The target is a DUF2507 domain-containing protein from Thalassobacillus.

Target sequence: MRGNTTKINLDQLQSLVHTGAGYDLLRYYTLPDLLGKEAPFLLYYMGKNLARQSDMTTLDDIIQYFQQFGWGSLSISQEKKKETRFELSGHVLEKRLQNPLLEVDFRMEAGFLAEAVTVINDVNGEGFEEIDEKKYRVIFTVMHT

Starting minibinder sequence: SLSSLVVIVFRVLLRIMEKFPNEEVMQAIHRVFERYAKKNPDVDDEEVRELKREYLEIKRRWRRERRQ

Co-folded model of the target and the binder:
């Protein structure tokens, strides 16, 4: 029977409480502390797993999930056969990058994007991120293989 | 509690190990479990022990499948 696995859809996410200080401390301090030096690698796969649990059929769906997860305002900046690029911005991102209590990373977001593009476009891809601290934005690149 | 968070994270790691079965993922998860055990030698939590048994079962299954 197709679709036997329960998916996280946007309607369900709209009913959840928005992120706050508790999320930020768990996501940027507690979780990386537990994972240790494997955190960049495992967070990437946690993102991939979350994308597989999400109900996405278009690249615009990815933008909605980023908003609902509290990750920020995502846009598609480049869409080519060999790579897809996204730009992350917004007030929440700015606050996180400015907060001295947080060691902010974007490994989970990169993994989510890599797997989301893979699932939506039926092509393999791996992702990486570049932080533009001066402009408070992050550029994600998913390299198609 | 912190114990509950650790269990939740480890369950997520086990799901990742099942869905992304490769040696790099397994080695990374093993190191996380090993580090936790070293830092918490006095913690004897039944739920953590159960997760370790599940980890070992998944690892054995993965090794059998690779040999074929």
């Amino acid at each position: 029977m197709r679709g036997n696995t329960t998916k996280i859809n946007l309607d369900q996410l709209q009913s959840l409480v928005h992120t706050g200080a508790g999320y930020d401390l768990l996501r940027y301090y507690t979780l990386p502390d537990l994972l240790g030096k494997e955190a960049p690698f495992l967070l990437y796969y946690m993102g991939k797993n979350l994308a597989r649990q999400s109900d996405m059929t278009t690249l615009d769906d990815i933008i909605q999930y980023f908003q609902q997860f509290g990750w920020g305002s995502l846009s598609i900046s480049q869409e080519k056969k060999k790579e897809t690029r996204f730009e992350l911005s917004g007030h929440v991102l700015e606050k996180r990058l400015q907060n001295p209590l947080l060691e902010v990373d974007f490994r989970m977001e990169a993994g989510f994007l890599a797997e989301a593009v893979t699932v939506i476009n039926d092509v393999n891809g791996e992702g990486f991120e570049e932080i533009d601290e001066k402009k408070y934005r992050v550029i994600f690149t998913v390299m198609h293989t | 509690s912190l114990s509950s968070l650790v269990v939740i994270v480890f369950r997520v790691l086990l799901r990742i190990m099942e869905k992304f079965p490769n040696e790099e993922v397994m080695q990374a998860i093993h190191r996380v479990f090993e580090r936790y055990a070293k830092k918490n030698p006095d913690v004897d939590d039944e739920e953590v022990r159960e997760l370790k048994r599940e980890y070992l079962e998944i690892k054995r299954r993965w090794r059998r499948e690779r040999r074929q």

All structures and outcomes described here are computed predictions that have not been verified by measurement.

## Mutant 1: E24A, V32E, R35L

For the binder carrying E24A, V32E and R35L, we'd expect binding to be far weaker than that of its parent, the starting design. In the parent's second helix, E24 rests on target F41, V32 on target L35 and E38, and R35 hydrogen-bonds to the backbone of target L35. The mutant cannot be placed reliably on the target. Plausibly, glutamate fits poorly between a leucine and another acid, while leucine cannot supply arginine's hydrogen bond.

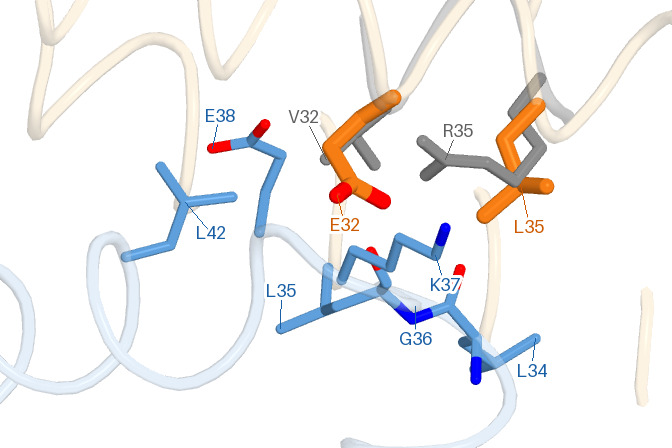
V32E and R35L near target L35, G36 and E38, with old side chains gray, new ones orange and target residues blue. Here and below, any dashes link polar atoms that lie close in one sampled model; the text follows the consensus of the predictions, so the two can differ.

## Mutant 2: F10A, F20Y, R31I

With F10A, F20Y and R31I, the binder is expected to bind less tightly. A10 no longer reaches target L34, although I31 still meets target E38. In the binder's loop, Y20 stays against target Y45, K48 and N49 but leaves R52, and the backbone hydrogen bond between binder K19 and target R52 disappears. Contacts also thin along the first helix, suggesting a less snug fit.

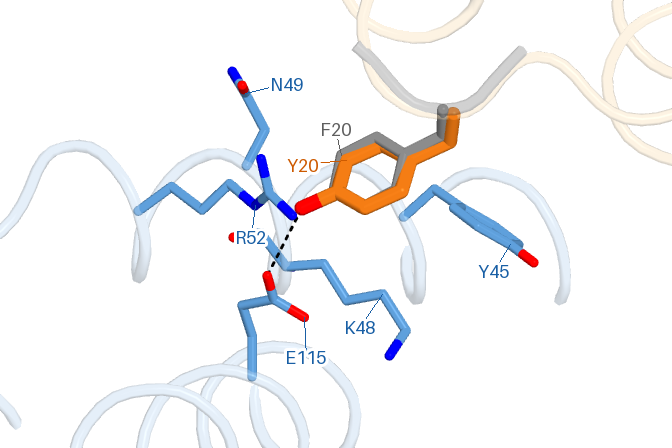
F20Y beside target Y45, K48, N49 and R52.

## Mutant 3: V25L, R31V, R35A

For V25L, R31V and R35A, predicted binding is much lower, and no dependable complex emerges. The parent's V25 lies against target F41 and Y45, where leucine may be too long. Shortening both arginines probably also costs packing on target E38 and the hydrogen bond to the backbone of target L35.

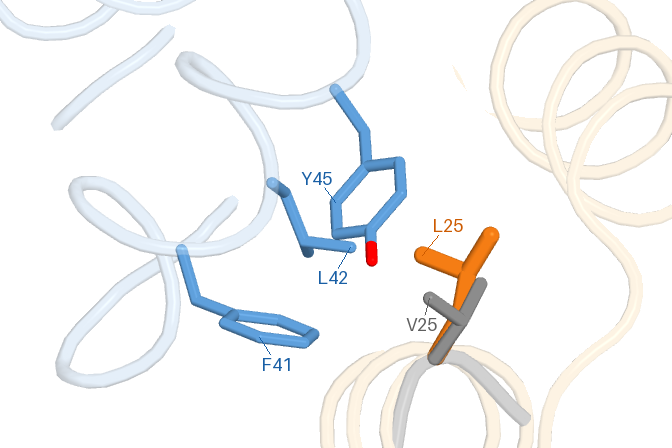
V25L beside target F41, L42 and Y45.

## Mutant 4: F10L, I16V, V32M

With F10L, I16V and V32M, the modelled binder holds the target far less firmly. V16 keeps isoleucine's partners, target Y45, M46 and N49. The contacts change elsewhere: L10 lets go of target L34, and M32 trades target E38 for L34 while remaining on L35. These shifts are the likelier cause, though they hardly explain so large a drop.

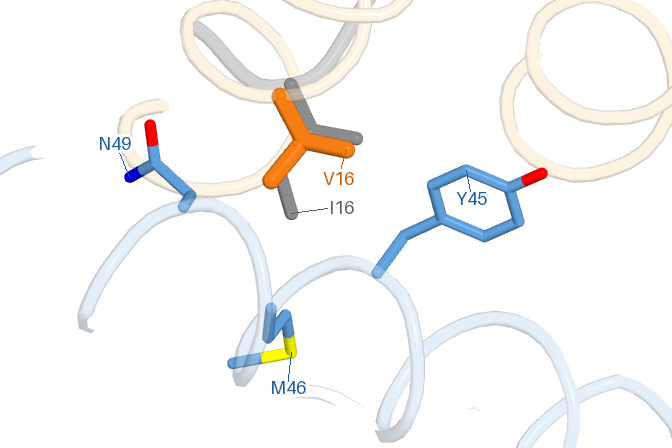
I16V beside target Y45, M46 and N49.

## Mutant 5: K19N, I29V, Y36F

For the K19N, I29V and Y36F mutant, the predicted affinity improves, and it becomes the parent. At the end of the first helix, N19 retains the backbone hydrogen bond with target R52 and adds a bond to target N49, a pairing suited to amides, which both donate and accept. Binder F20 also reaches target E115, and binder R35 bonds to the backbone of target L34. V29 and F36 only graze the target, as their predecessors do, so N19 is the likeliest contributor, although it is not tested alone.

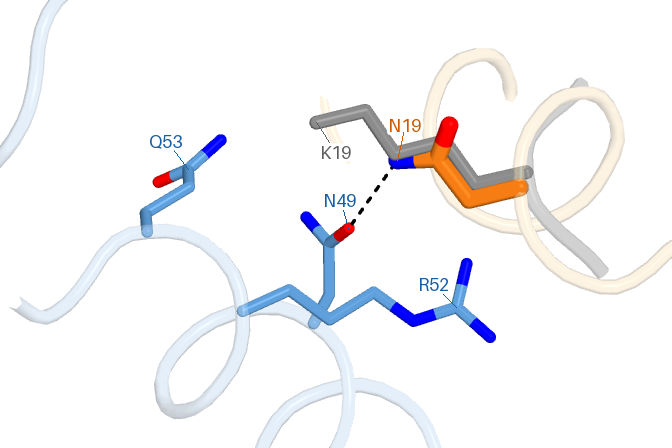
K19N beside target N49, R52 and Q53.

## Mutant 6: V25Y, R35E, F36V

For V25Y, R35E and F36V, we'd expect weaker binding than the parent's. Y25 adds contact with target L42, but binder V12 and L13 lose target M46 and L35, respectively. E35 gives up arginine's hydrogen bonds to the backbone of target D33 and L34. A carboxylate cannot donate to backbone carbonyls, and target D33 may repel it.

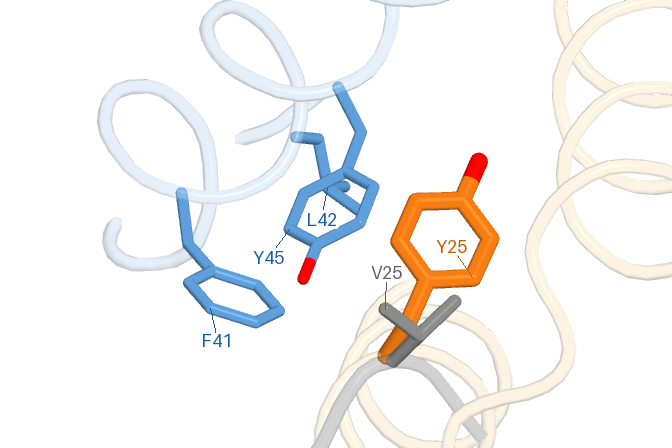
V25Y beside target F41, L42 and Y45.

## Mutant 7: L5S, N19Y, R31F

With L5S, N19Y and R31F, the binder is expected to bind much less tightly. Its position on the target is uncertain, so only the parent offers clues. Tyrosine probably cannot reproduce the compact hydrogen bond from N19 to target N49, phenylalanine removes a positive charge beside target E38, and serine offers little to target L26 and T30.

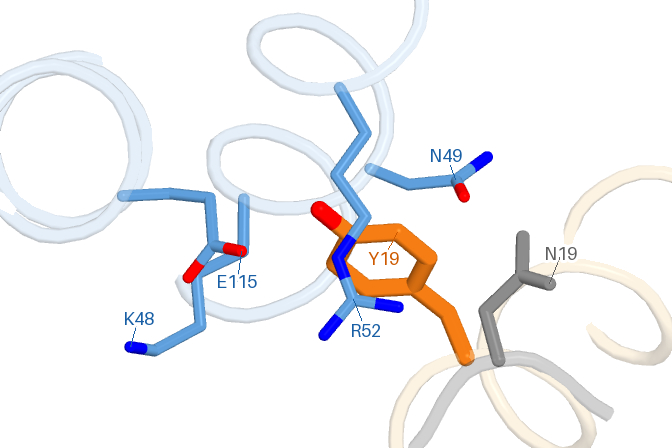
N19Y, with the mutant overlaid on the parent's pose, near target K48, N49 and R52.

## Mutant 8: I16F, N19D, A28S

For I16F, N19D and A28S, computed binding is far lower, with no well-defined complex. Phenylalanine may crowd the site that I16 fills against target Y45, M46 and N49. Aspartate lacks asparagine's side-chain hydrogen-bond donor, and serine brings a hydroxyl to the nonpolar surface of target F41 and L42. Any of these could contribute.

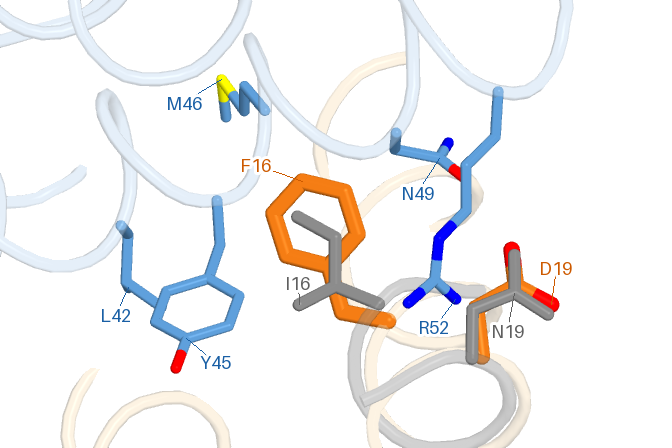
I16F and N19D near target Y45, M46, N49 and R52.

## Mutant 9: F10M, F20I, R35S

With F10M, F20I and R35S, the binder is predicted to hold the target much less firmly. I20 keeps most of phenylalanine's neighbors but loses target E115, and S35 no longer bonds to the backbone of target D33 and L34. M10 forfeits only a marginal contact with target L34. The flat ring at position 20 and the long donor at 35 seem the more serious losses.

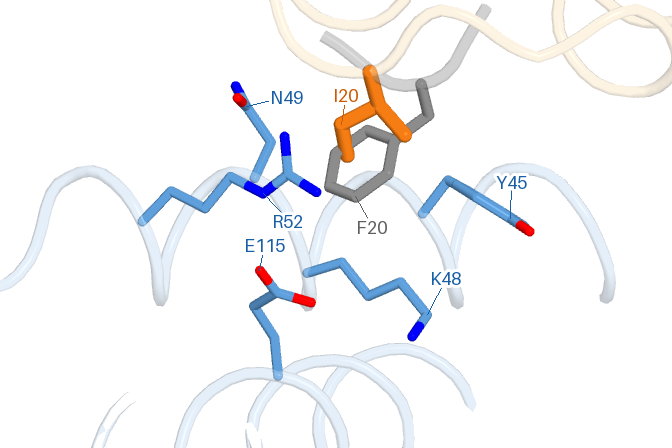
F20I among target Y45, K48, N49, R52 and E115.

## Mutant 10: E24D, A28L, V29F

For the E24D, A28L and V29F mutant, the predicted affinity declines sharply, and the binding mode is unresolved. The parent's small A28 sits against target E38, F41 and L42. Enlarging both it and its neighbor may push the second helix away, while the shorter D24 may fall short of target F41.

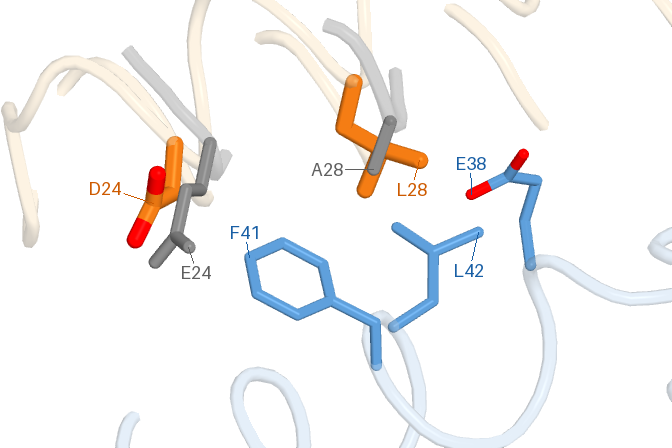
A28L and E24D near target E38, F41 and L42.

## Mutant 11: A28R, V32I, R35V

For A28R, V32I and R35V, we'd expect binding to be far weaker than the parent's. R28 forms a salt bridge with target E38 but loses target L42, which I32 now touches. V35 makes no lasting contact. Apparently the new charge pair does not repay the loss of alanine's close fit and the hydrogen bonds of R35.

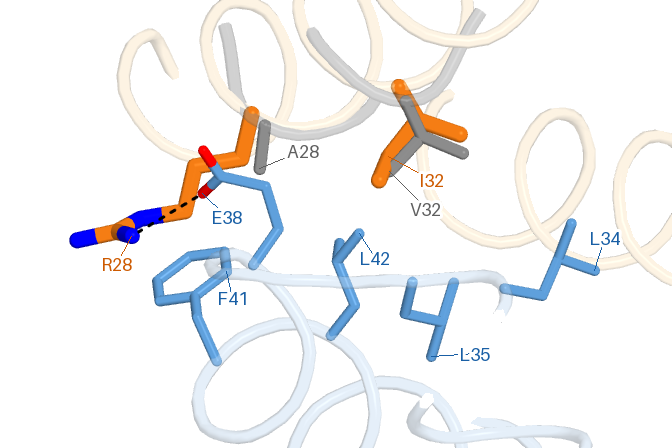
V32I and A28R near target L35, E38, F41 and L42.

## Mutant 12: L5F, R15E, K39R

With L5F, R15E and K39R, the binder is expected to bind more tightly, and this mutant becomes the parent. Where L5 only brushes target L26 and T30, the larger F5 packs against both and against target L31. E15 replaces a glancing contact with hydrogen bonds to target N49 and Q53, whose amides can donate to its carboxylate.

On the second helix, R39 forms a salt bridge with target D33 and bonds to its backbone, whereas lysine has no stable partner. Binder R35 also gains a salt bridge to D33 and packs against target G36, while releasing the backbone of target L34. Each substitution adds contacts, so none can take sole credit.

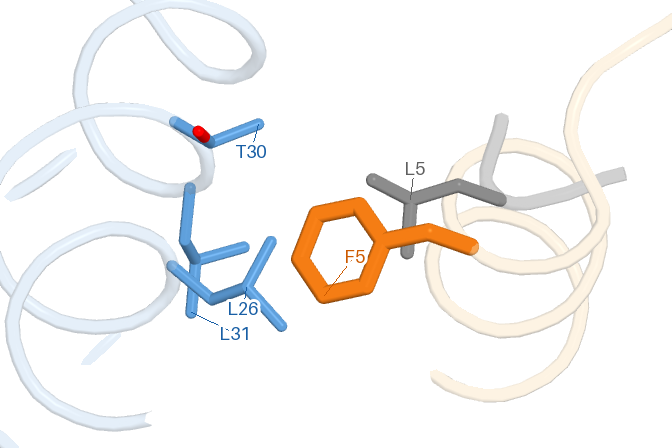
L5F beside target L26, T30 and L31.

## Mutant 13: I16V, D42E, D45S

For I16V, D42E and D45S, predicted binding is about steady, and the parent is retained. V16 again covers target Y45, M46 and N49, while binder loop positions 42 and 45 have no persistent target contact before or after. This tolerance of valine suggests that mutant 4 suffers mainly from F10L, V32M or both.

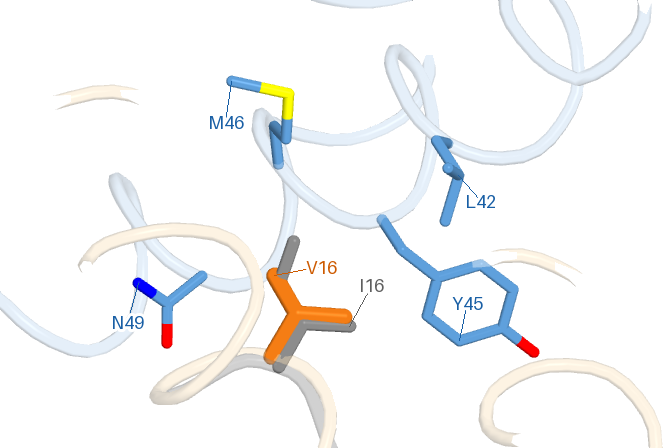
I16V near target L42, Y45, M46 and N49.

## Mutant 14: I16E, V32I, R35K

With I16E, V32I and R35K, the modelled binder holds the target far less firmly and has no reliable placement. Glutamate would put a charge against target Y45 and M46, probably a much costlier change than trimming I16 to valine. Lysine keeps the charge of R35 but may miss its hydrogen-bond geometry at target D33, and I32 adds bulk beside target L35.

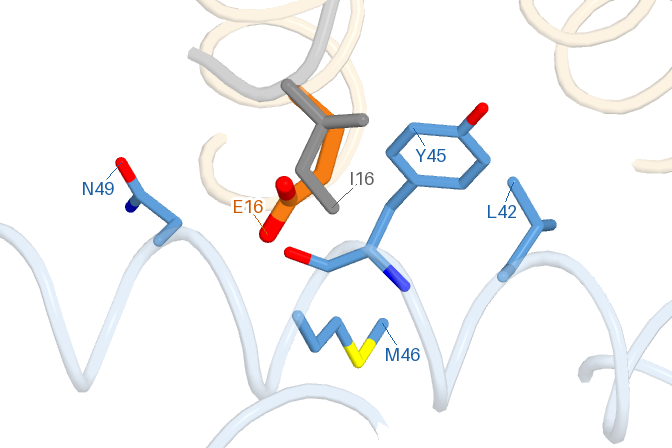
I16E near target L42, Y45, M46 and N49.

## Mutant 15: F5M, L13M, V25F

For the F5M, L13M and V25F mutant, the computed affinity declines steeply. M5 loses target L31, and M13 keeps target L42 but leaves L35 and M46. F25 gains target L42 and binder N22 bonds to target Y45, yet binder E15 loses target N49. As in mutant 6, a ring at position 25 accompanies poorer first-helix packing, although here the flexible methionines could equally be responsible.

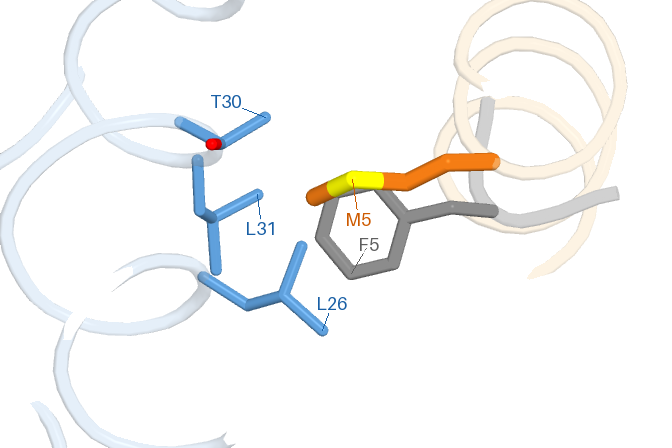
F5M beside target L26, T30 and L31.

## Mutant 16: F5A, V9M, R31P

For F5A, V9M and R31P, we'd expect much weaker binding than the parent's. A5 abandons target L26, T30 and L31, although M9 extends to target L35. P31 still touches target E38 but lacks the parent's salt bridge to it. Proline may also distort the second helix, which would fit binder R35 leaving target D33 for the backbone of target L35.

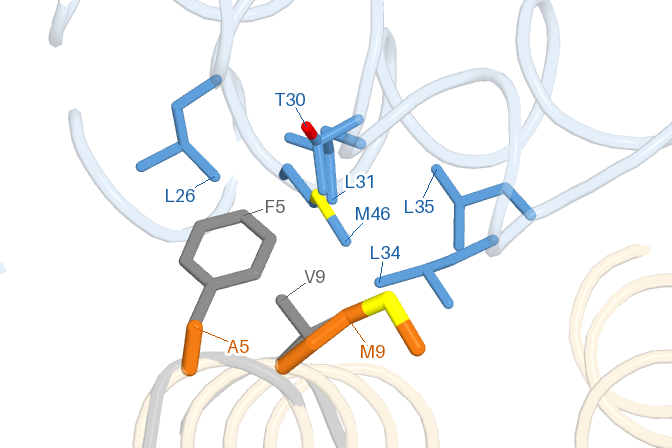
V9M and F5A near target L26, T30, L31, L34 and L35.

## What the target favors

The best predicted binder is mutant 12, which carries L5F, R15E, K19N, I29V, Y36F and K39R relative to the start.

Final sequence: SLSSFVVIVFRVLLEIMENFPNEEVMQAVHRVFERFAKRNPDVDDEEVRELKREYLEIKRRWRRERRQ

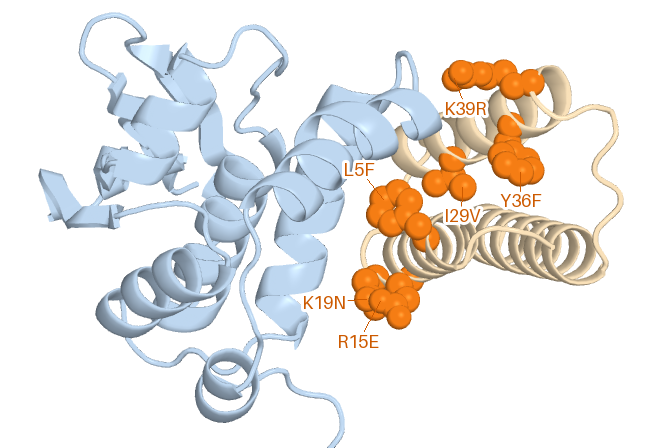
The final complex, with the target pale blue, the binder pale orange and side chains that differ from the start shown as orange spheres.

Because substitutions come in groups, preferences at single positions remain inferences. The predictions favor a closely fitted nonpolar core: binder F5 on target L26, T30 and L31, binder V9 and L13 along the target's leucines, isoleucine or valine at 16 against target Y45 and M46, and binder F20 over target Y45, K48 and R52. On the binder's second helix, they favor compact V25, A28 and V32.

Around this core, they favor matched polar partners: binder E15 and N19 near target N49, binder R31 at target E38, and binder R35 and R39 at target D33. They disfavor mutants that put an acid at binder position 16 or 32, add bulk at 25, 28 or 32, remove the ring at 5 or 20, or replace R31 or R35.